# Mutating a minibinder against an HMA domain-containing protein

The target is an HMA domain-containing protein from Chitinophagaceae, and the sequence used here may be just one domain of it.

Target sequence: MPAKNVTLQFPNFTSMKRMVERCSLQVTSFDTMNYTISGNFTPDIMTMAINQLGAEVFAGQRAGVHFF

The binder is an 84-residue miniprotein with three helices.

Starting design: SLSEEEVKREAIAILEKSVRDLRELVKIFKDPKVRKFLRERIELHKLIIKKAYDALVDFVSYSGNDPLEAVRAVLEKELEKRNQ

A model of the two together, with the target as the first chain:
């Protein structure tokens, strides 16, 4: 299953931190103020993040801010 | 509506929380490049906090009475300068 580059939004920092702890992520960016993580996620990681950590796929624009 | 002083106070609190959250992430990440990036971001947030106390940043002029949007605007401007 190929990984896809997506941005996930978490409901709070605790859930975002758990995502990082569980996944040893290849992260391309993150934002601790809106709790988003961008990266290449496999479908299994996506399913876990959405179902267990309350993540949603984030489709909004992050006003030109680059973290990596 | 929030006063200018309240917007500034809340913006500083947001930045201070972000510094704490970024420090928690430094403890988790093992990759030296990611840790370096996180530390640089912490220093950027701390710089903006210092400028706010020194009256070198006016959060109200960036987004009126919304402290979170003001913080985002100031951070975005600072990052934009550094990418030029």
């Amino acid at each position: 299953m190929p990984a896809k580059n997506v941005t996930l939004q978490f409901p709070n920092f605790t859930s975002m931190k758990r995502m990082v702890e569980r996944c040893s992520l290849q992260v391309t960016s993150f934002d601790t103020m809106n709790y988003t993580i961008s990266g290449n996620f496999t479908p299994d990681i996506m399913t876990m993040a959405i179902n267990q950590l309350g993540a949603e796929v984030f489709a909004g624009q992050r006003a030109g801010v680059h973290f990596f | 509506s929030l006063s200018e002083e309240e917007v500034k106070r809340e913006a500083i609190a947001i930045l201070e929380k972000s510094v704490r959250d970024l420090r928690e992430l430094v403890k988790i990440f093992k990759d030296p490049k990611v840790r370096k990036f996180l530390r640089e971001r912490i220093e950027l947030h701390k710089l903006i906090i210092k400028k706010a106390y020194d009256a070198l940043v006016d959060f109200v002029s960036y987004s009126g009475n919304d402290p979170l949007e003001a913080v985002r605007a100031v951070l975005e401007k600072e990052l934009e300068k550094r990418n030029q």

The site on the target includes a helical face bearing F13, K17, V20 and E21, a strand and loop running from F30 to Y35, and a tail ending in F67 and F68. In the starting design, binder helix 1 lies across the helical face and the strand, helix 2 meets F30 and the tail, and helix 3 rests against M33.

Each trial mutates the best design so far, called the reference, and is compared with it. All structures and binding effects here come from computation, not experiment.

## Trial 1: D21H

The predicted effect of D21H, in helix 1, is positive. The aspartate sits against target F13 and T32. Histidine keeps both neighbors and also reaches Y35 as the binder shifts on the target. A largely neutral ring probably suits these aromatic surroundings better than a carboxylate, which is costly to shield from water. This variant becomes the reference.

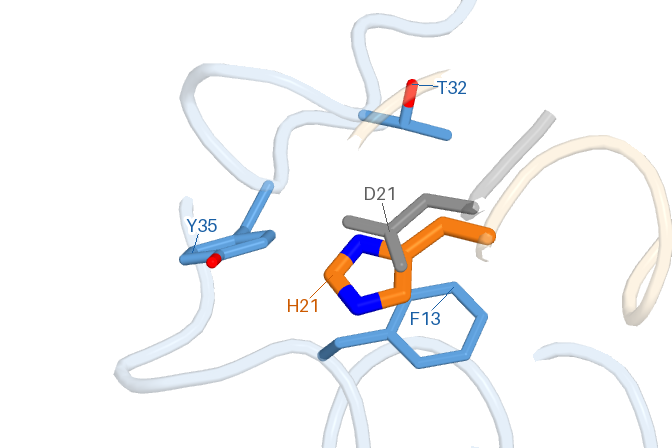
D21H beside target F13, T32 and Y35, with the old side chain in gray, the new one in orange and target residues in blue. Dashes in these pictures mark polar contacts in a single prediction; the text counts only contacts that most of the models share.

## Trial 2: L22Q/I28T/F29Q/Y62I

L22Q/I28T/F29Q/Y62I has a strongly negative predicted effect. In the reference, binder L22 lies against target F30 and T32, I28 against K17, V20 and E21, and F29 against V20, while Y62 has no lasting contact. The variant cannot be placed reliably on the target. Making three hydrophobic interface residues polar is a likely cause, though their roles cannot be separated.

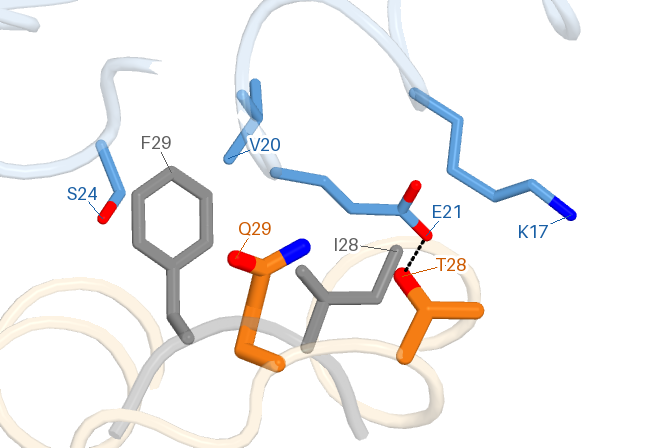
I28T and F29Q with target K17, V20, E21 and S24.

## Trial 3: F37D/D66V/E69V/L75T

For F37D/D66V/E69V/L75T, the predicted effect is also strongly negative, with no dependable model of the complex. Beforehand, binder F37 touches target F30 and L75 touches M33, whereas D66 and E69 have no regular partner on the target. A charge near F30 and a smaller side chain near M33 could both weaken hydrophobic packing.

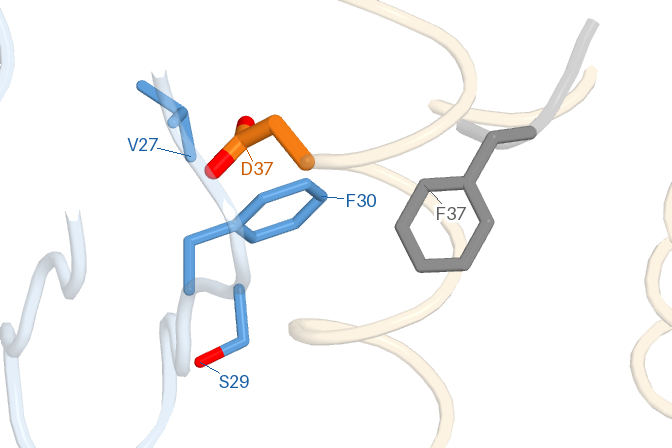
F37D laid onto the reference pose, near target V27, S29 and F30.

## Trial 4: S18Q/L22K

S18Q/L22K changes adjacent turns of helix 1, and the predicted effect is positive. Binder S18 already hydrogen bonds to target T32. The longer glutamine keeps that bond, adds one to the T32 backbone and nestles against T32 and M33. At position 22, lysine trades leucine's packing on F30 and T32 for a hydrogen bond to T32.

Elsewhere, binder L25 gains target V20 and F29 gains S24 and F30, while binder I14 leaves M33 and H21 leaves T32. The richer hydrogen bonding around T32 plausibly helps outweigh those losses. Both mutations are carried forward.

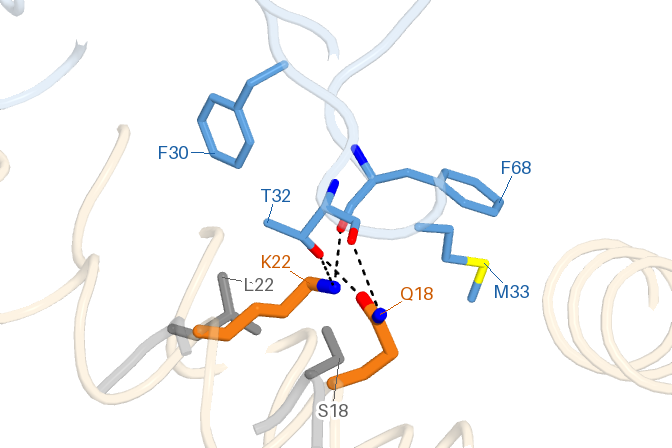
S18Q/L22K with target F30, T32, M33 and F68.

## Trial 5: V34Y/L68Q

The pair V34Y/L68Q has a negative predicted effect. In helix 2, tyrosine retains valine's contact with target F30 and adds F67 and a hydrogen bond to the V27 backbone. In helix 3, glutamine stays against target M33 and bonds to its backbone. These gains do not explain the result, a reminder that extra contacts need not improve a design.

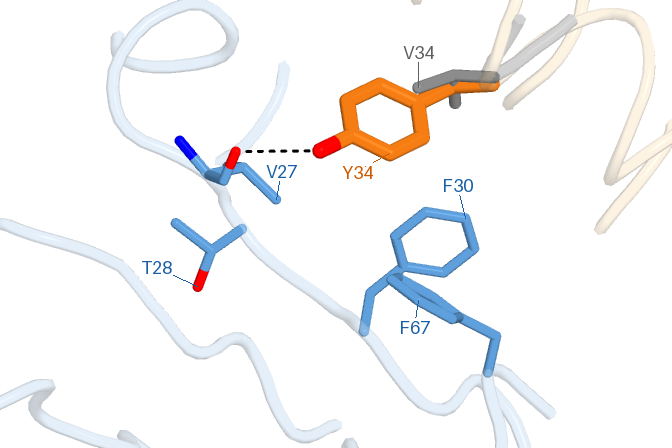
V34Y among target V27, T28, F30 and F67.

## Trial 6: Q18S

Q18S restores the starting serine, with a strongly negative predicted effect. Without glutamine's hold on target T32 and M33, the binder's placement becomes uncertain. Serine was workable when position 22 was leucine, so the two positions appear coupled: with K22 present, the design seems to need the longer side chain at 18.

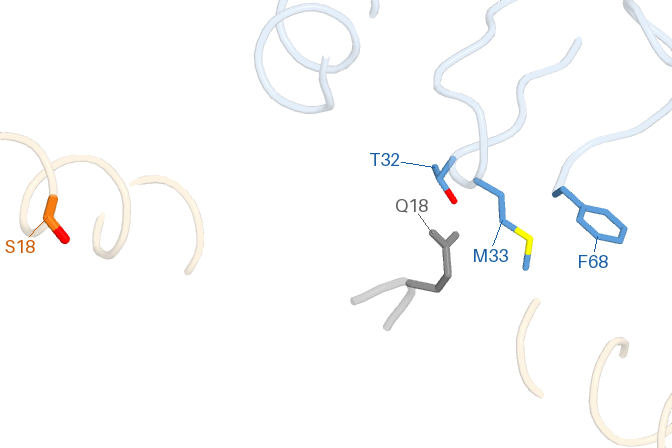
Q18S laid onto the reference pose, beside target T32, M33 and F68.

## Trial 7: E24R/F37Y

With E24R/F37Y, the predicted effect is strongly negative. Binder E24 lies against target F13 and forms a salt bridge with K17, but arginine keeps only F13, perhaps because the positive charges repel. Binder F37 touches target F30 and F67, whereas tyrosine finds no stable partner.

The binder also shifts, separating its Q18 from the target's T32 backbone, H21 from Y35 and L68 from M33. Either mutation, or both, could be responsible.

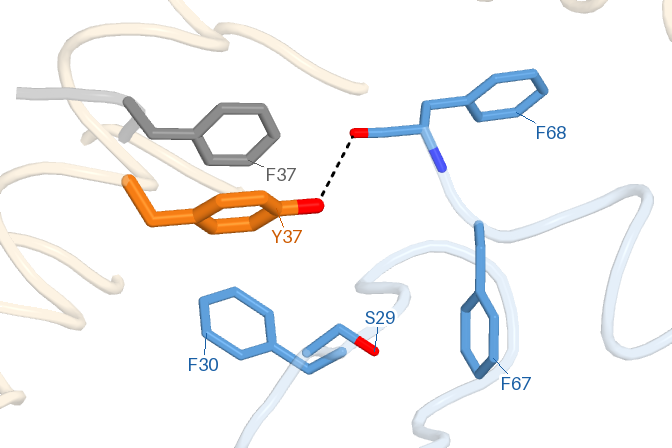
F37Y with target S29, F30, F67 and F68.

## Trial 8: Q18E

Q18E is about neutral in its predicted effect, so the reference stands. Glutamate has nearly the shape of glutamine, and it preserves the packing on target T32 and M33 and a hydrogen bond to T32. The backbone bond goes, possibly because glutamate lacks the amide donor, and binder H21 loses target Y35. Shape and the ability to accept a hydrogen bond may be enough here.

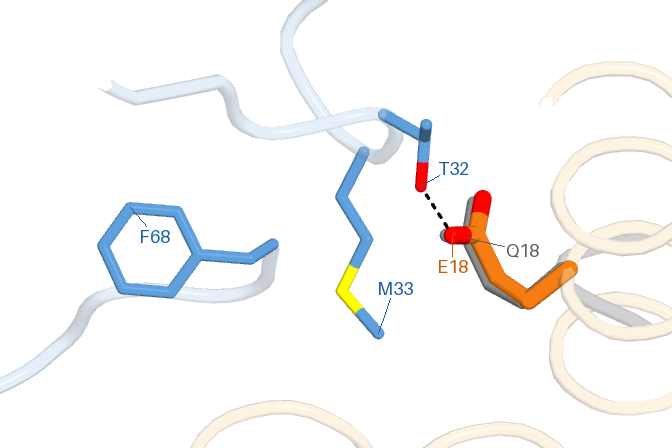
Q18E next to target T32, M33 and F68.

## Trial 9: R72I

A strongly negative predicted effect follows from R72I, in helix 3. The arginine forms a salt bridge with target D31 and leans on M33. With isoleucine, no reliable bound arrangement emerges. A short, branched hydrocarbon cannot pair with aspartate, which suggests that arginine's charge and reach matter.

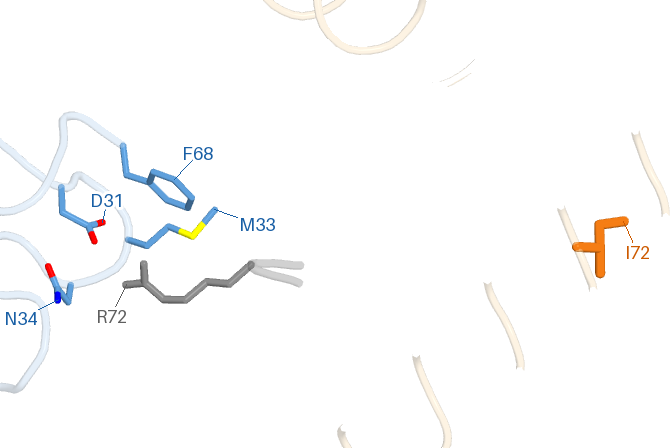
R72I laid onto the reference pose, near target D31, M33, N34 and F68.

## Trial 10: Q18K/L75E

The predicted effect of Q18K/L75E is strongly negative, and the binder's position is left unresolved. Lysine cannot accept a hydrogen bond from target T32 as glutamine can. Binder L75 only grazes target M33 and F68, but glutamate would bring a charge close to these nonpolar groups. Both changes could contribute.

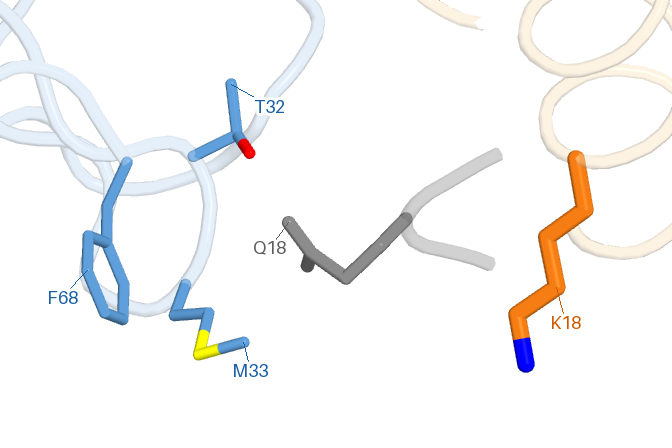
Q18K laid onto the reference pose, with target T32, M33 and F68.

## Trial 11: Q18M/E24M/V71G/E76Q

Together, Q18M/E24M/V71G/E76Q give a strongly negative predicted effect and no trustworthy complex. Methionine at 18 lacks the amide that bonds to target T32. Binder E24 and E76 give up the charges that pair with target K17 and R62, respectively. Glycine at 71 removes a side chain from beside target M33 and may loosen helix 3. No single cause can be picked out.

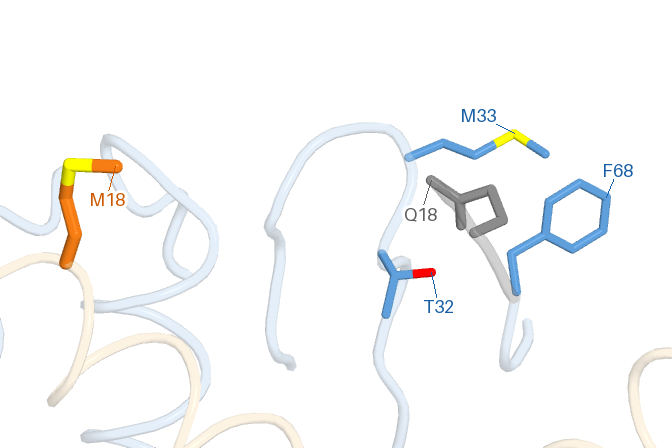
Q18M laid onto the reference pose, beside target T32, M33 and F68.

## Trial 12: I28V/D54N/V57I/L68Q

For I28V/D54N/V57I/L68Q, the predicted effect is positive. Valine at 28 touches target K17, V20 and E21, as isoleucine does, and glutamine at 68 takes over leucine's place against M33. Binder positions 54 and 57 have no persistent target contact before or after, and H21 loses target Y35.

The contacts offer no clear reason for the gain. L68Q was also part of the unfavorable pair in trial 5, so it cannot be assumed to help alone. All four mutations enter the reference.

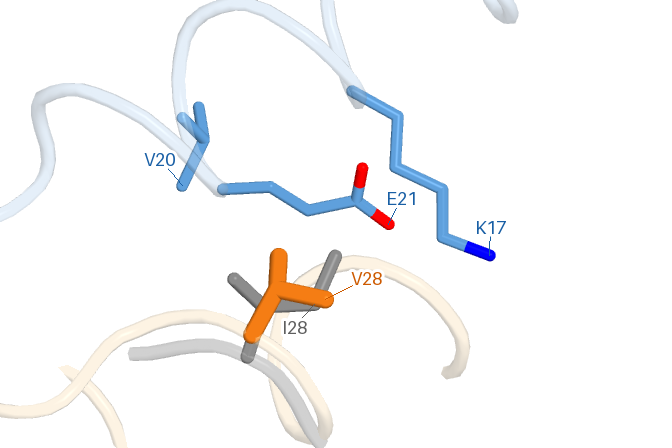
I28V against target K17, V20 and E21.

## Trial 13: L25V/K30R/F37Q/R41N

L25V/K30R/F37Q/R41N produces a strongly negative predicted effect. Binder L25 spans target F13, K17, V20 and F30, but valine reaches only F13. Binder K30 rests on the target's L25, while arginine merely brushes S24. Binder V28 also loses target K17.

Glutamine at 37 stays on target F67, and asparagine at 41 turns a faint contact with the tail into a hydrogen bond to the F67 backbone. Binder Q18 gains a bond to the M33 backbone, and K22 meets F68. The lost packing at position 25 may outweigh these additions, though it is not tested alone.

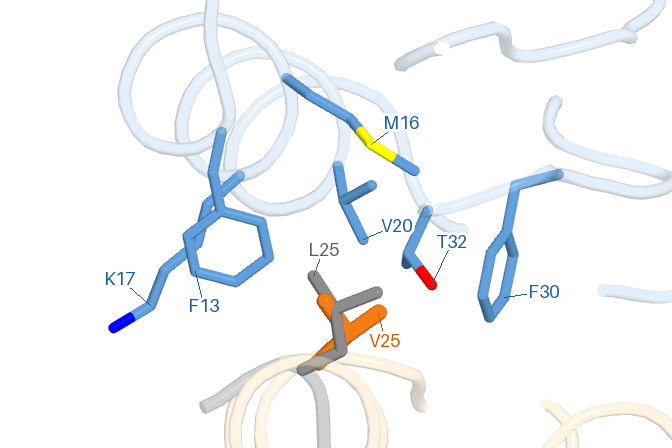
L25V with target F13, M16, K17, V20, F30 and T32.

## Trial 14: V34Y/R41L

V34Y/R41L, both in helix 2, has a strongly negative predicted effect. In the reference, V34 skims target F30 and F67, and R41 skims F67 and F68. The tyrosine now presses on M33 and F67, and the leucine on F30 and F68. The binder shifts, however, and its L25 loses target K17 while F29 loses S24. Closer packing by helix 2 may come at the expense of the fit on the target's helical face.

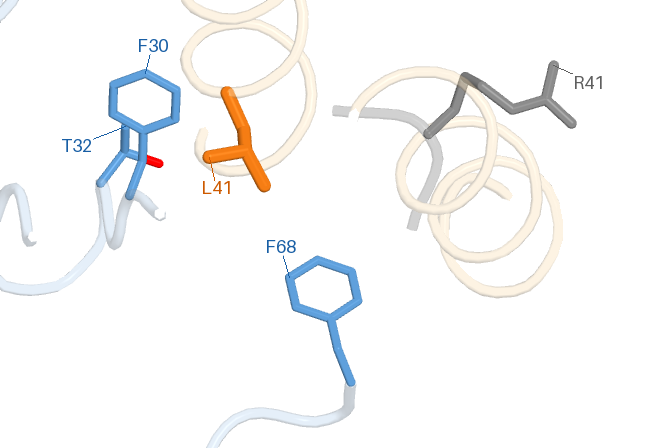
R41L near target F30, T32 and F68, with the reference binder laid onto the variant's pose.

## Trial 15: A55G

The predicted effect of A55G is roughly neutral. Neither residue at this binder loop position has a steady contact with the target, and any added flexibility seems tolerated. The reference keeps alanine.

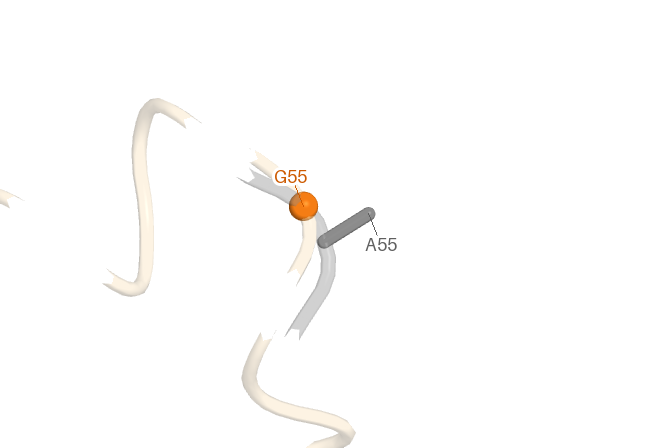
A55G, with no target residue close enough to draw.

## Trial 16: V60K

V60K, another loop mutation, has an essentially neutral predicted effect. Neither valine nor lysine engages the target. Elsewhere, binder E69 gains a salt bridge with target R62, and R72 settles against the same residue, without a clear benefit. The mutation is not kept.

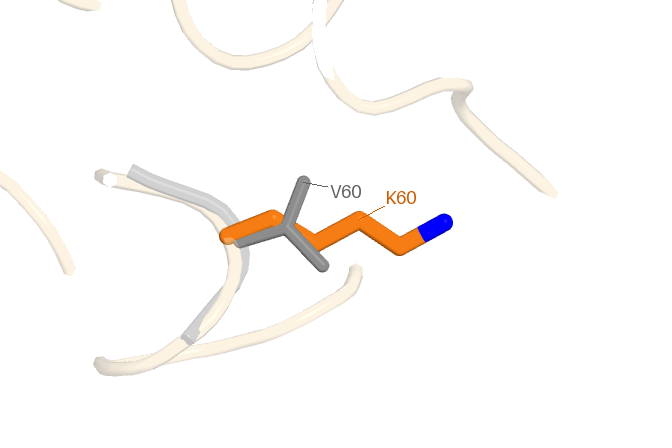
V60K, with no target residue near enough to show.

## Trial 17: K22H/L25Y/R41Y/L75W

With K22H/L25Y/R41Y/L75W, the predicted effect is strongly negative, and the binder has no well-defined placement. Rings replace the lysine that bonds to target T32, the leucine lodged among F13, K17, V20 and F30, the arginine near the tail and the leucine on F68. Crowding is a plausible explanation, though where it would arise is unclear.

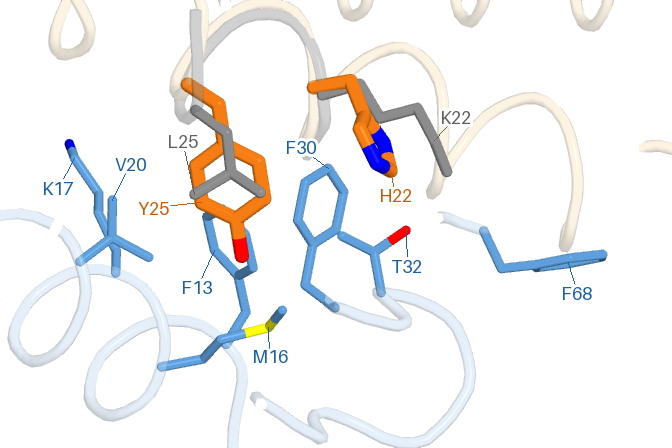
L25Y and K22H laid onto the reference pose, among target residues including F13, V20, F30 and T32.

## Trial 18: K22I

On its own, K22I has a negative predicted effect. Isoleucine exchanges lysine's hydrogen bond to target T32 for packing on F30, and binder Q18 loses its bond to the T32 backbone. New contacts from binder I14, H21 and V34 to target M33, T32 and F68, respectively, apparently do not compensate. This partly reverses the changes of trial 4 and suggests that, alongside Q18, position 22 does better bonding to T32.

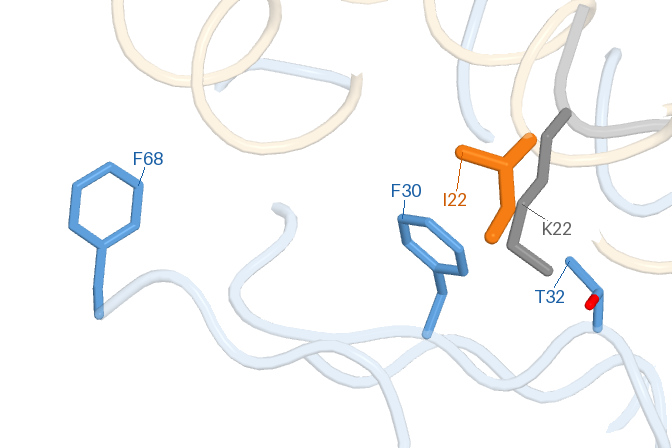
K22I beside target F30, T32 and F68.

## Trial 19: Q18Y

The predicted effect of Q18Y is strongly negative, and the complex can no longer be modelled with confidence. Tyrosine can form hydrogen bonds, but its bulky, rigid ring probably cannot reproduce glutamine's fit against target T32 and M33.

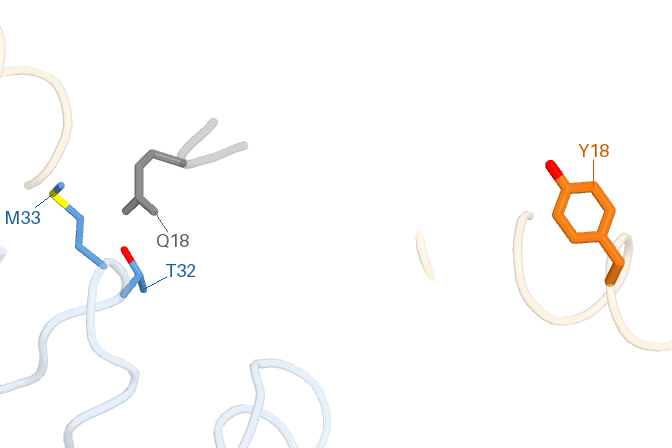
Q18Y laid onto the reference pose, next to target T32 and M33.

## The final design

The best design is the one from trial 12, which carries S18Q/D21H/L22K/I28V/D54N/V57I/L68Q. Their combined predicted effect relative to the start is strongly positive, and the interface is modelled with confidence.

Final sequence: SLSEEEVKREAIAILEKQVRHKRELVKVFKDPKVRKFLRERIELHKLIIKKAYNALIDFVSYSGNDPQEAVRAVLEKELEKRNQ

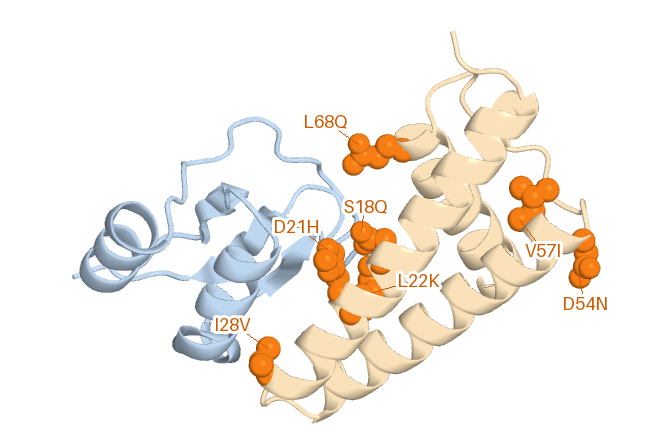
The final complex, with the target in pale blue, the binder in pale orange and side chains that differ from the start as orange spheres.

## What this target wants from a binder

Around target T32, the predictions favor long, polar side chains. Glutamine suits binder position 18, with glutamate about as good, and lysine does better than isoleucine at 22. Nearby, histidine is preferred to aspartate at 21, facing target F13.

Across target F13, V20 and F30, the favored designs offer hydrophobic packing: leucine at binder position 25, valine or isoleucine at 28, phenylalanine at 29 and the untested L38. Binder F37 and L75 cover the target's aromatic tail, and V71 and Q68 meet M33. Evidence for individual positions here is weaker, because their mutations came in groups.

Complementary charges complete the modelled interface. Binder R72 opposite target D31 has the clearest support, while E24 with target K17 and E76 with target R62 were changed only in combination.

The predictions argue against serine or tyrosine at 18 when K22 is present, and against isoleucine at 72. They also disfavor the combinations that make several core packing residues polar, load the interface with rings or put tyrosine at 34. Above all, they favor preserving the hydrogen bonds to target T32, the charge pair with D31 and the packing around binder L25 over adding contacts at the edges.